# Tuning a minibinder against histone acetyltransferase HPA2

Target, histone acetyltransferase HPA2 from Geomicrobium: MIEYRDATNDDFERLVSLRTTAMIHDFKRHELDLNRTKEFFRKSFKAVYTQMLYMNDDWVGCVALHPDDEYDTELKHYYIHAAYRGKGIGKHVLQSIIERQRLDNKNLCLYVFKESAAIPMYEKHGFVEVEVGDFTHRLALWQKPPL

Starting binder: MKVEEMVDIIDKIFEENKKKYGVKEGFKKAVEEAKELEKRLLRRGKRKSASYLKRRIIEMTMELI

Backbone model:
């Protein structure tokens, strides 16, 4: 069973390490400087929207859910610790998030780098492209009736 | 144009559009402005400055993700 615990600002450095390992292929593909990716994360990380994921007291990842004016909830900073990848944990947590948002009558959206390895997982769960930027896709999952 | 001046111009483009239009729409408008600057730099043979601008645009994309 996955436990969600509130993040604090003290989690920043370990979240930087987690993000770097989770996104290393994207960072290398775009030749991004790691110090600069860290500084952008410092601006975007909000502990109040971020939860740390635990399984049997082991830290296994993080996820942030931000309010979104257009799609109700934005999924950000979703990373699974390298030691726990490939075990279905990421799919399980995503399904739980989707169900909770559905029960709360909320849609979901996210941004992802083009060619990210995560895209097939989101598409298998019903996320569809709603916008294409120069370097990103915006994906959304429609769960509530149109107004 | 020096790299230091380029940093100031790029940061200003992004911050002003973000203030005016918000993070998401401001980012889109800032990218459009920066791409026009990139085209002008390339037409003037300023390949190093244009390469730096392109890298900066990609780095600013991290604010969305």
């Amino acid at each position: 069973m996955i436990e969600y615990r509130d993040a604090t600002n003290d989690d920043f450095e370990r979240l930087v390490s987690l993000r770097t390992t989770a996104m290393i292929h994207d960072f290398k593909r775009h030749e991004l400087d790691l110090n600069r990716t860290k500084e952008f994360f410092r601006k975007s990380f909000k502990a109040v929207y971020t939860q740390m994921l635990y399984m049997n007291d082991d830290w296994v990842g993080c996820v942030a859910l931000h309010p979104d004016d257009e799609y109700d909830t934005e999924l950000k900073h979703y990373y699974i610790h390298a030691a726990y990848r490939g075990k279905g944990i990421g799919k399980h947590v995503l399904q739980s998030i989707i169900e909770r948002q559905r029960l709360d009558n909320k849609n979901l959206c996210l941004y992802v780098f083009k060619e990210s390895a995560a895209i097939p997982m989101y598409e298998k769960h019903g996320f569809v492209e709603v916008e294409v930027g120069d370097f990103t896709h915006r994906l959304a999952l429609w769960q509530k009736p149109p107004l | 144009m020096k790299v230091e001046e380029m940093v100031d111009i790029i940061d200003k483009i992004f911050e002003e559009n973000k203030k005016k239009y918000g993070v998401k729409e401001g980012f889109k408008k800032a990218v459009e402005e920066a791409k026009e600057l990139e085209k002008r730099l390339l037409r003037r043979g300023k390949r190093k400055s244009a390469s730096y601008l392109k890298r900066r645009i990609i780095e600013m994309t991290m604010e969305l993700i």

All structures and binding effects here are predicted by computation rather than measured.

## The aromatic surface and its surroundings

What does p.Met60Val, in binder helix 3, do to the starting design?

Result: Predicted binding is essentially unchanged. Both side chains rest against target Phe40, so a smaller hydrophobic group seems sufficient. The starting design remains the reference, the best design so far.

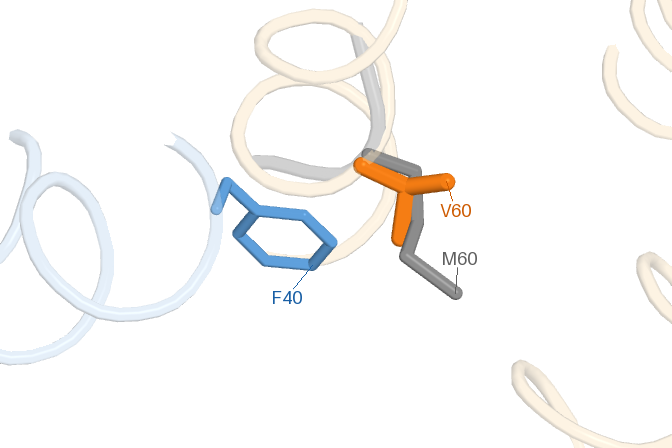
Binder change p.Met60Val beside target Phe40, with the old side chain gray, the new one orange and target residues blue. Throughout, dashed lines are the polar contacts of just the one model drawn; the description keeps to bonds found in a majority of the models.

What follows from p.Lys24Asp/p.Met62Asp, in helices 2 and 3?

Result: A large predicted loss, with no reliable placement of the binder. In the reference, Lys24 forms salt bridges with target Asp68 and Glu74, while binder Met62 nestles among target Met23, Phe27, Leu32, Phe40 and Phe113. Charge repulsion and burial of an acid could both contribute.

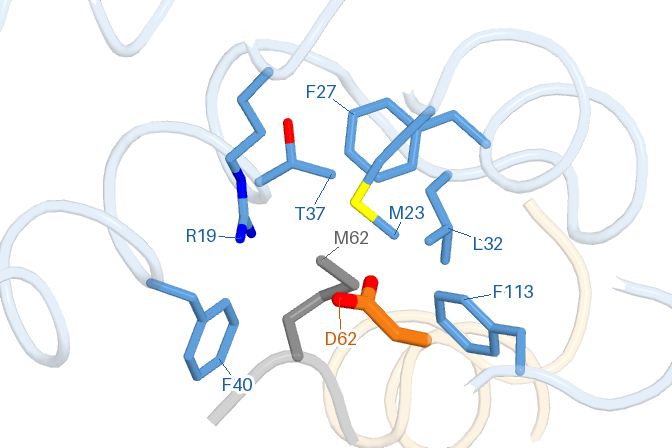
Change p.Met62Asp, overlaid on the reference pose, near target Met23, Phe27, Phe40 and Phe113.

Does reversing a charge in helix 2 with p.Glu36Lys matter?

Result: Predicted binding is improved, and this candidate becomes the reference. Neither residue contacts the target steadily. Binder Ile65 gains packing against target Met23, but the contacts offer no clear explanation.

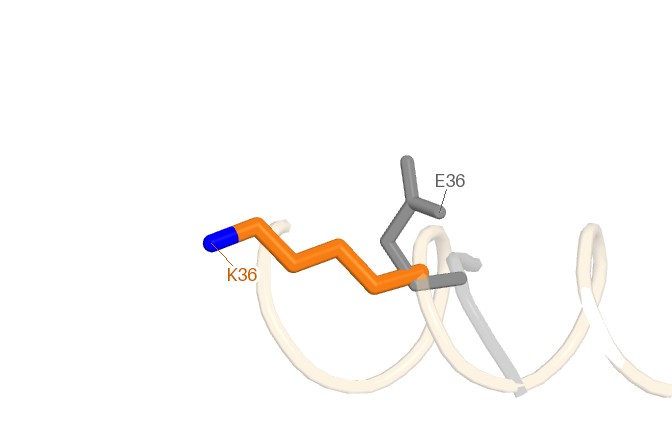
Change p.Glu36Lys, with no target residue near enough to draw.

What about lengthening an acid in helix 1 with p.Asp11Glu?

Result: Predicted binding stays about the same, and the change is not kept. Aspartate has no lasting target contact, and glutamate only grazes target Arg36.

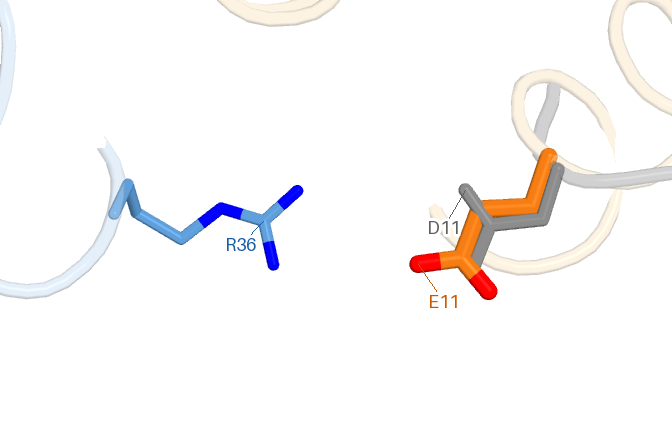
Change p.Asp11Glu beside target Arg36.

## Helix 3 and its neighbours

How does p.Leu64Phe, at the end of helix 3, fare?

Result: The modelled interaction gets weaker. Like leucine, phenylalanine lies against target Tyr111 and keeps a backbone hydrogen bond to target Lys76. Binder Ile65 even adds a backbone hydrogen bond to target His77, so the contacts leave the loss unexplained.

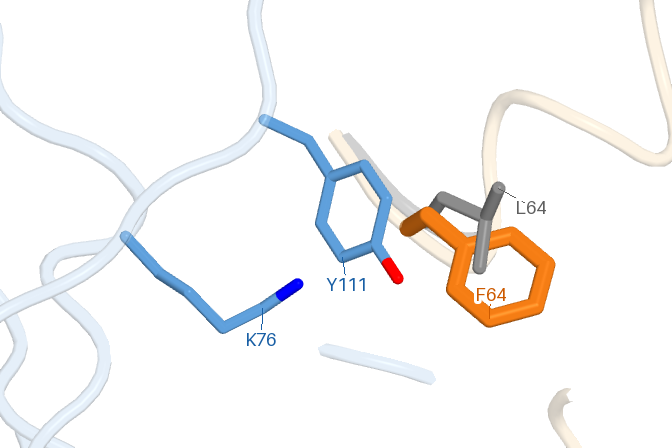
Change p.Leu64Phe with target Lys76 and Tyr111.

What happens with p.Met62Tyr?

Result: Predicted binding is reduced. Tyrosine keeps methionine's contacts with target Phe27, Phe40 and Phe113, reaches Met23 and Leu32, and hydrogen-bonds to His30 and the Asp26 backbone. Binder Ile65, however, loses target Met23. Despite the ring's added contacts, flexible methionine may fit this hydrophobic site better.

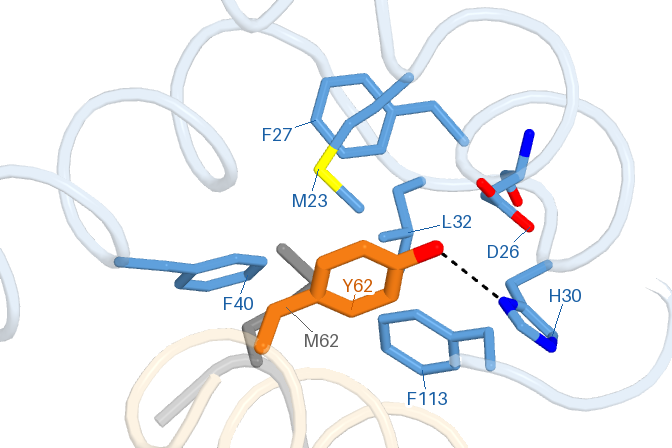
Change p.Met62Tyr among target Asp26, Phe27, His30, Phe40 and Phe113.

How does position 64 respond to p.Leu64Tyr?

Result: The candidate is far less likely to bind, by the model. No dependable complex emerges to compare with leucine's packing against target Tyr111. Together with the phenylalanine result, this suggests that large rings fit poorly here.

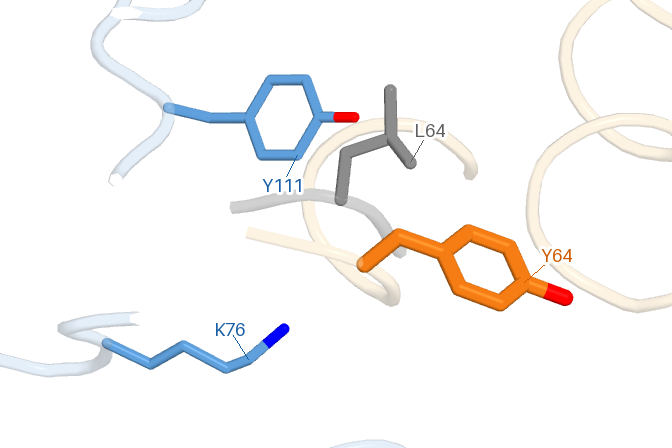
Change p.Leu64Tyr near target Lys76 and Tyr111.

What is the effect of p.Tyr52Ser/p.Ile57Asn, both in helix 3?

Result: Predicted binding is much weaker, and the binder's position becomes uncertain. In the reference, Tyr52 only brushes target Arg36, while binder Ile57 leans on target Phe135. Making that hydrophobic contact polar is a plausible cause, although the changes are not tested separately.

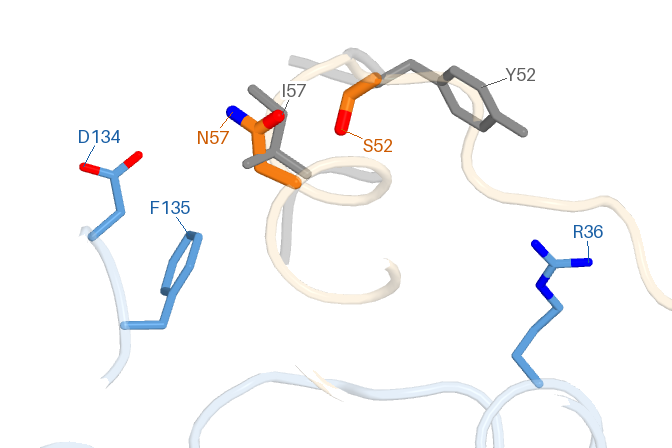
Changes p.Tyr52Ser/p.Ile57Asn with target Arg36, Asp134 and Phe135.

What does p.Lys28Arg/p.Leu64Phe do, across helices 2 and 3?

Result: A predicted loss, without a trustworthy bound structure. The fate of binder Lys28's salt bridge to target Glu131 is therefore unknown, though arginine retains the charge. Since p.Leu64Phe alone is unfavorable, arginine cannot be singled out.

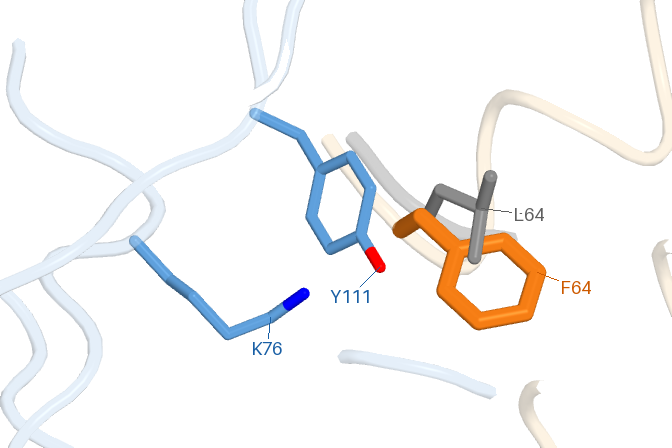
The p.Leu64Phe change of this pair, beside target Lys76 and Tyr111.

## The acidic patches and the Phe135 loop

How does p.Lys24His/p.Arg55Tyr, in helices 2 and 3, compare?

Result: Predicted binding is stronger, and both changes enter the reference. Binder His24 gives up lysine's salt bridges to target Asp68 and Glu74, hydrogen-bonds to Asp68 and Tyr111, and packs against Tyr111 and Arg138. Being mostly neutral, it may ease repulsion from target Arg138.

Binder Tyr55 hydrogen-bonds to the backbone of target Glu31 and Asp33, a loop that arginine only skims in the previous reference. Binder Glu63 also gains contact with target Phe40. Neither change can take sole credit.

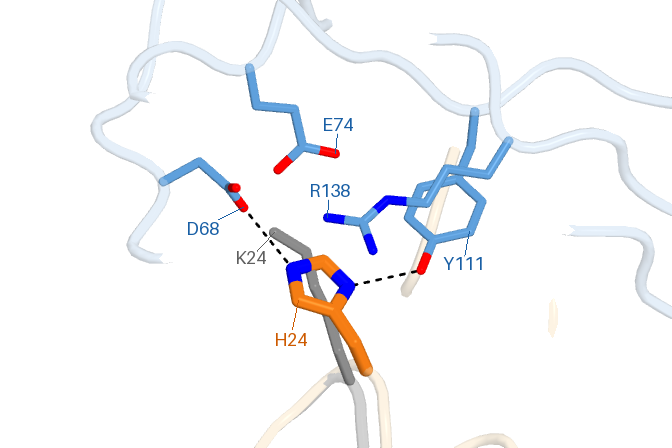
Change p.Lys24His among target Asp68, Glu74, Tyr111 and Arg138.

What comes of redistributing bulk along helix 3 with p.Ile58Phe/p.Leu64Ala?

Result: Predicted binding is sharply reduced, with no convincing docking. Binder Ile58 sits among target His30, Leu32 and Phe135, where a ring might be crowded. Alanine may be too short to replace leucine against target Tyr111. Either change could be responsible.

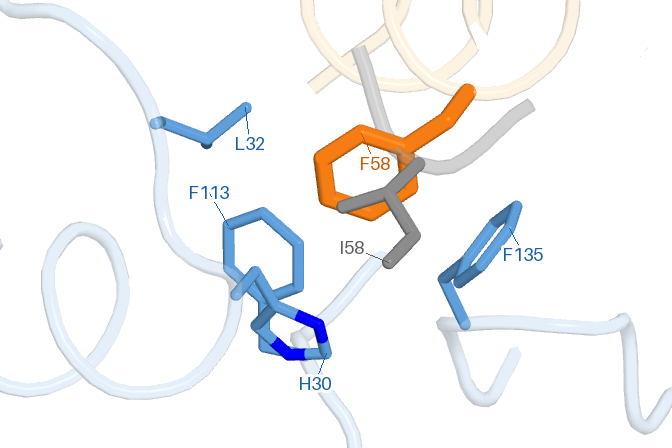
Change p.Ile58Phe among target His30, Leu32, Phe113 and Phe135.

What does p.Thr61Ile do in the same helix?

Result: A large predicted loss. Threonine lightly touches target Phe113, Phe135 and Thr136, whereas isoleucine presses on Phe135. Binder Ile65 gains backbone hydrogen bonds to target Arg19 and His77, but binder Glu63 leaves target Phe40. The extra bulk may shift how the helix sits.

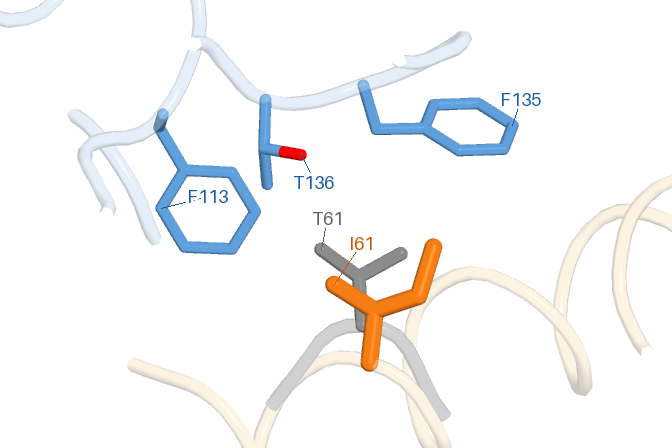
Change p.Thr61Ile near target Phe113, Phe135 and Thr136.

How does p.Ala34Trp, in helix 2, affect the design?

Result: The candidate is more likely to bind, by the model, and becomes the reference. Alanine makes no steady contact, but tryptophan reaches target Asp134 and Phe135, plausibly covering the loop with its broad ring.

Binder Lys54 also meets target Phe135, and target Lys43 gains a salt bridge from binder Glu15 and packing from binder Glu63. Binder His24 loses its hydrogen bond to target Asp68.

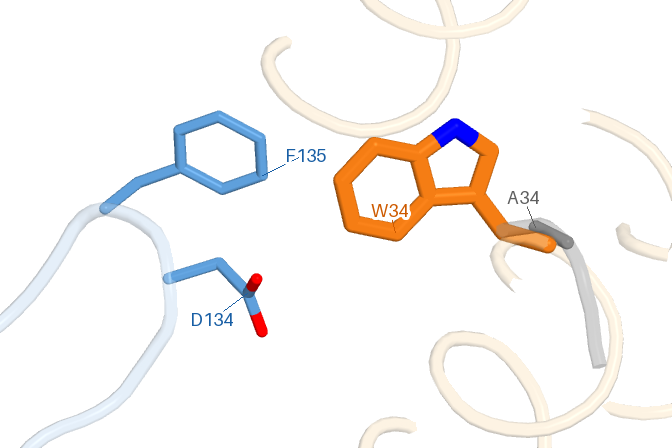
Change p.Ala34Trp beside target Asp134 and Phe135.

What happens when helix 3 ends in an acid, through p.Leu64Glu?

Result: The modelled interaction gets much weaker, and the bound arrangement is unresolved. A charged group is probably a poor substitute for leucine against the ring of target Tyr111, and nearby target Glu74 may repel it.

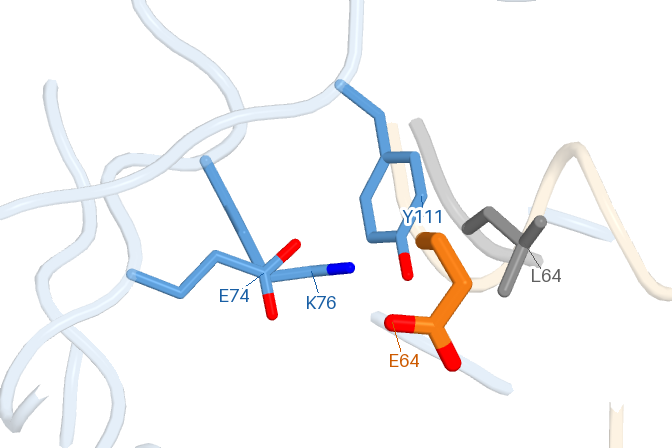
Change p.Leu64Glu with target Glu74, Lys76 and Tyr111.

What does removing a charge in helix 2 with p.Lys35Met do?

Result: Predicted binding is far weaker. Lysine's salt bridge to target Asp134 gives way to a glancing contact. Binder Trp34 loses its packing against target Asp134 and Phe135, and binder Lys54 also leaves Phe135. The salt bridge may hold this whole patch together.

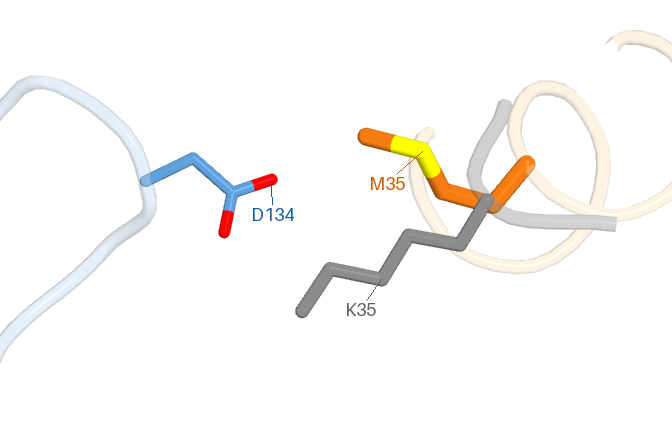
Change p.Lys35Met beside target Asp134.

## The binder's C-terminal stretch and the Glu31 loop

How does p.Ile65Gln, at the binder's tip, fare?

Result: A large predicted loss, with no settled binding mode. Isoleucine lies against target Met23, Tyr111, Val112, Phe113 and Thr136, with backbone hydrogen bonds to Arg19 and His77. Glutamine's polar amide probably suits this largely hydrophobic setting poorly.

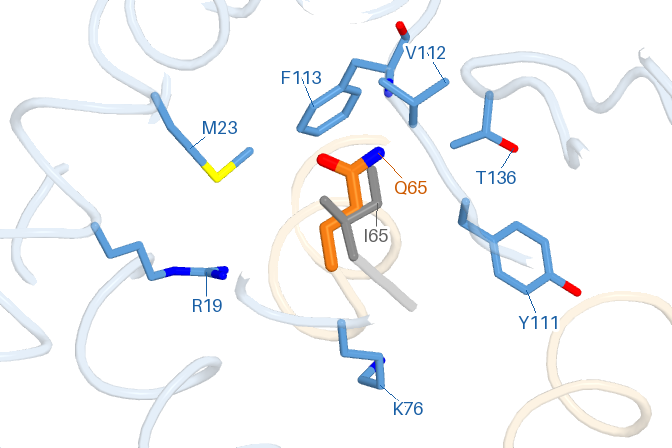
Change p.Ile65Gln, overlaid on the reference pose, near target Met23, Tyr111, Val112 and Phe113.

What follows from p.Tyr55Arg, which restores the starting residue?

Result: A predicted gain, giving a new reference. Tyrosine's packing against target Leu32 and hydrogen bond to the Asp33 backbone are exchanged for packing and a salt bridge with Glu31. Charge pairing seems the better choice in this background.

Elsewhere, binder Asp11 pairs with target Arg36 and binder Phe14 meets target Phe40, although binder Lys18 approaches the like-charged target Lys43. Binder Met62 and Ile65 lose target Leu32 and Met23, respectively, and binder Glu63 loses a salt bridge to target Lys43.

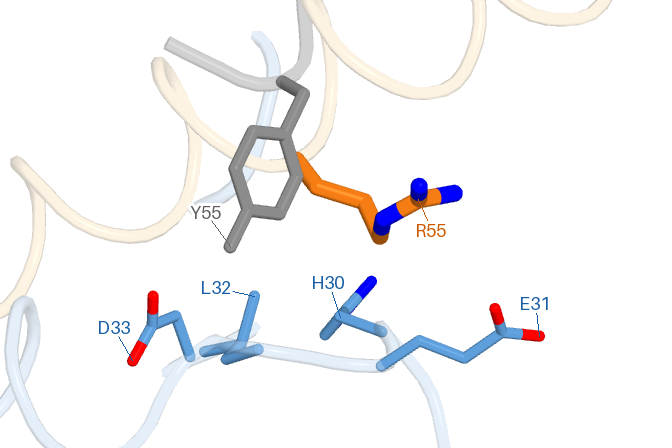
Change p.Tyr55Arg with target His30, Glu31, Leu32 and Asp33.

What does p.Ile65Glu do at the binder's tip?

Result: Predicted binding is greatly reduced, and the model cannot place the binder with confidence. Isoleucine's partners are target Tyr111, Val112, Phe113 and Thr136. As with glutamine, losing hydrophobic packing is the likely cost.

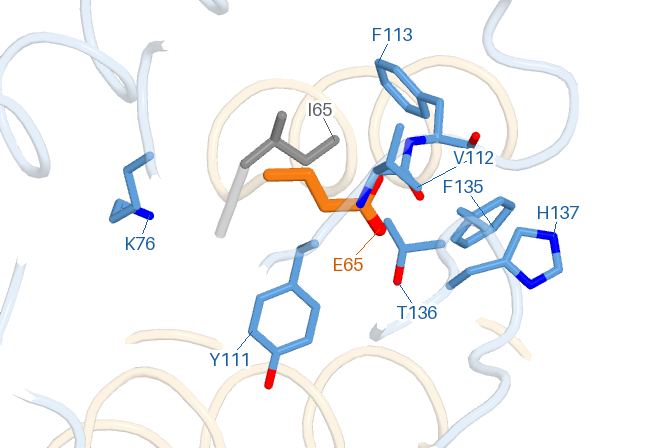
Change p.Ile65Glu, overlaid on the reference pose, near target Tyr111, Val112, Phe113 and Thr136.

What is the effect of p.Met62Asp by itself?

Result: The modelled interaction gets far weaker. Aspartate forms a salt bridge with target Arg19 and still touches Thr37, but loses methionine's packing against Met23, Phe27 and Phe113. Binder Asp11 and Phe14 also lose their partners. The new ion pair apparently cannot compensate for the hydrophobic fit.

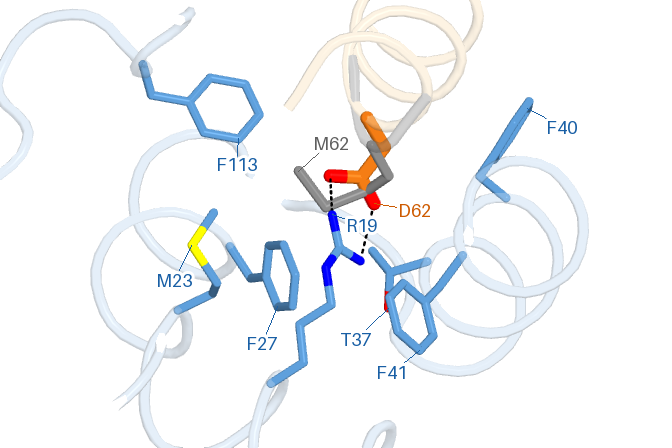
Change p.Met62Asp among target Arg19, Met23, Phe27, Thr37 and Phe113.

## The whole interface

The best design carries p.Lys24His/p.Ala34Trp/p.Glu36Lys. Its predicted binding is far stronger than that of the starting design, and its interface is modelled with confidence.

Its sequence: MKVEEMVDIIDKIFEENKKKYGVHEGFKKAVEEWKKLEKRLLRRGKRKSASYLKRRIIEMTMELI

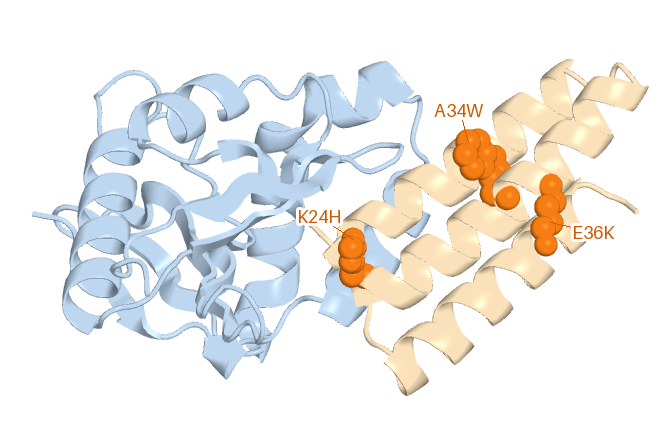
The whole final complex, with the target pale blue, the binder pale orange and side chains that differ from the start as orange spheres.

The predictions favor a binder whose helix 3 and tip present nonaromatic hydrophobic side chains: Ile58 against target His30, Leu32 and Phe135; Met62 against target Met23, Phe27 and Phe113; Leu64 against target Tyr111; and Ile65 along target Tyr111 to Phe113. Binder position 60 accepts methionine or valine, while position 61 prefers threonine to isoleucine.

Around this core, they favor a large aromatic at binder position 34, next to Lys35 and its salt bridge to target Asp134. Positive side chains at binder positions 28 and 55 complement target Glu131 and Glu31. Binder Lys36 helps for unclear reasons, and His24 is never tested alone.

By the model, the choices to avoid on the binder are aspartate or tyrosine at 62, aromatic rings or glutamate at 64, polar side chains at 65, and loss of the positive charge at 35.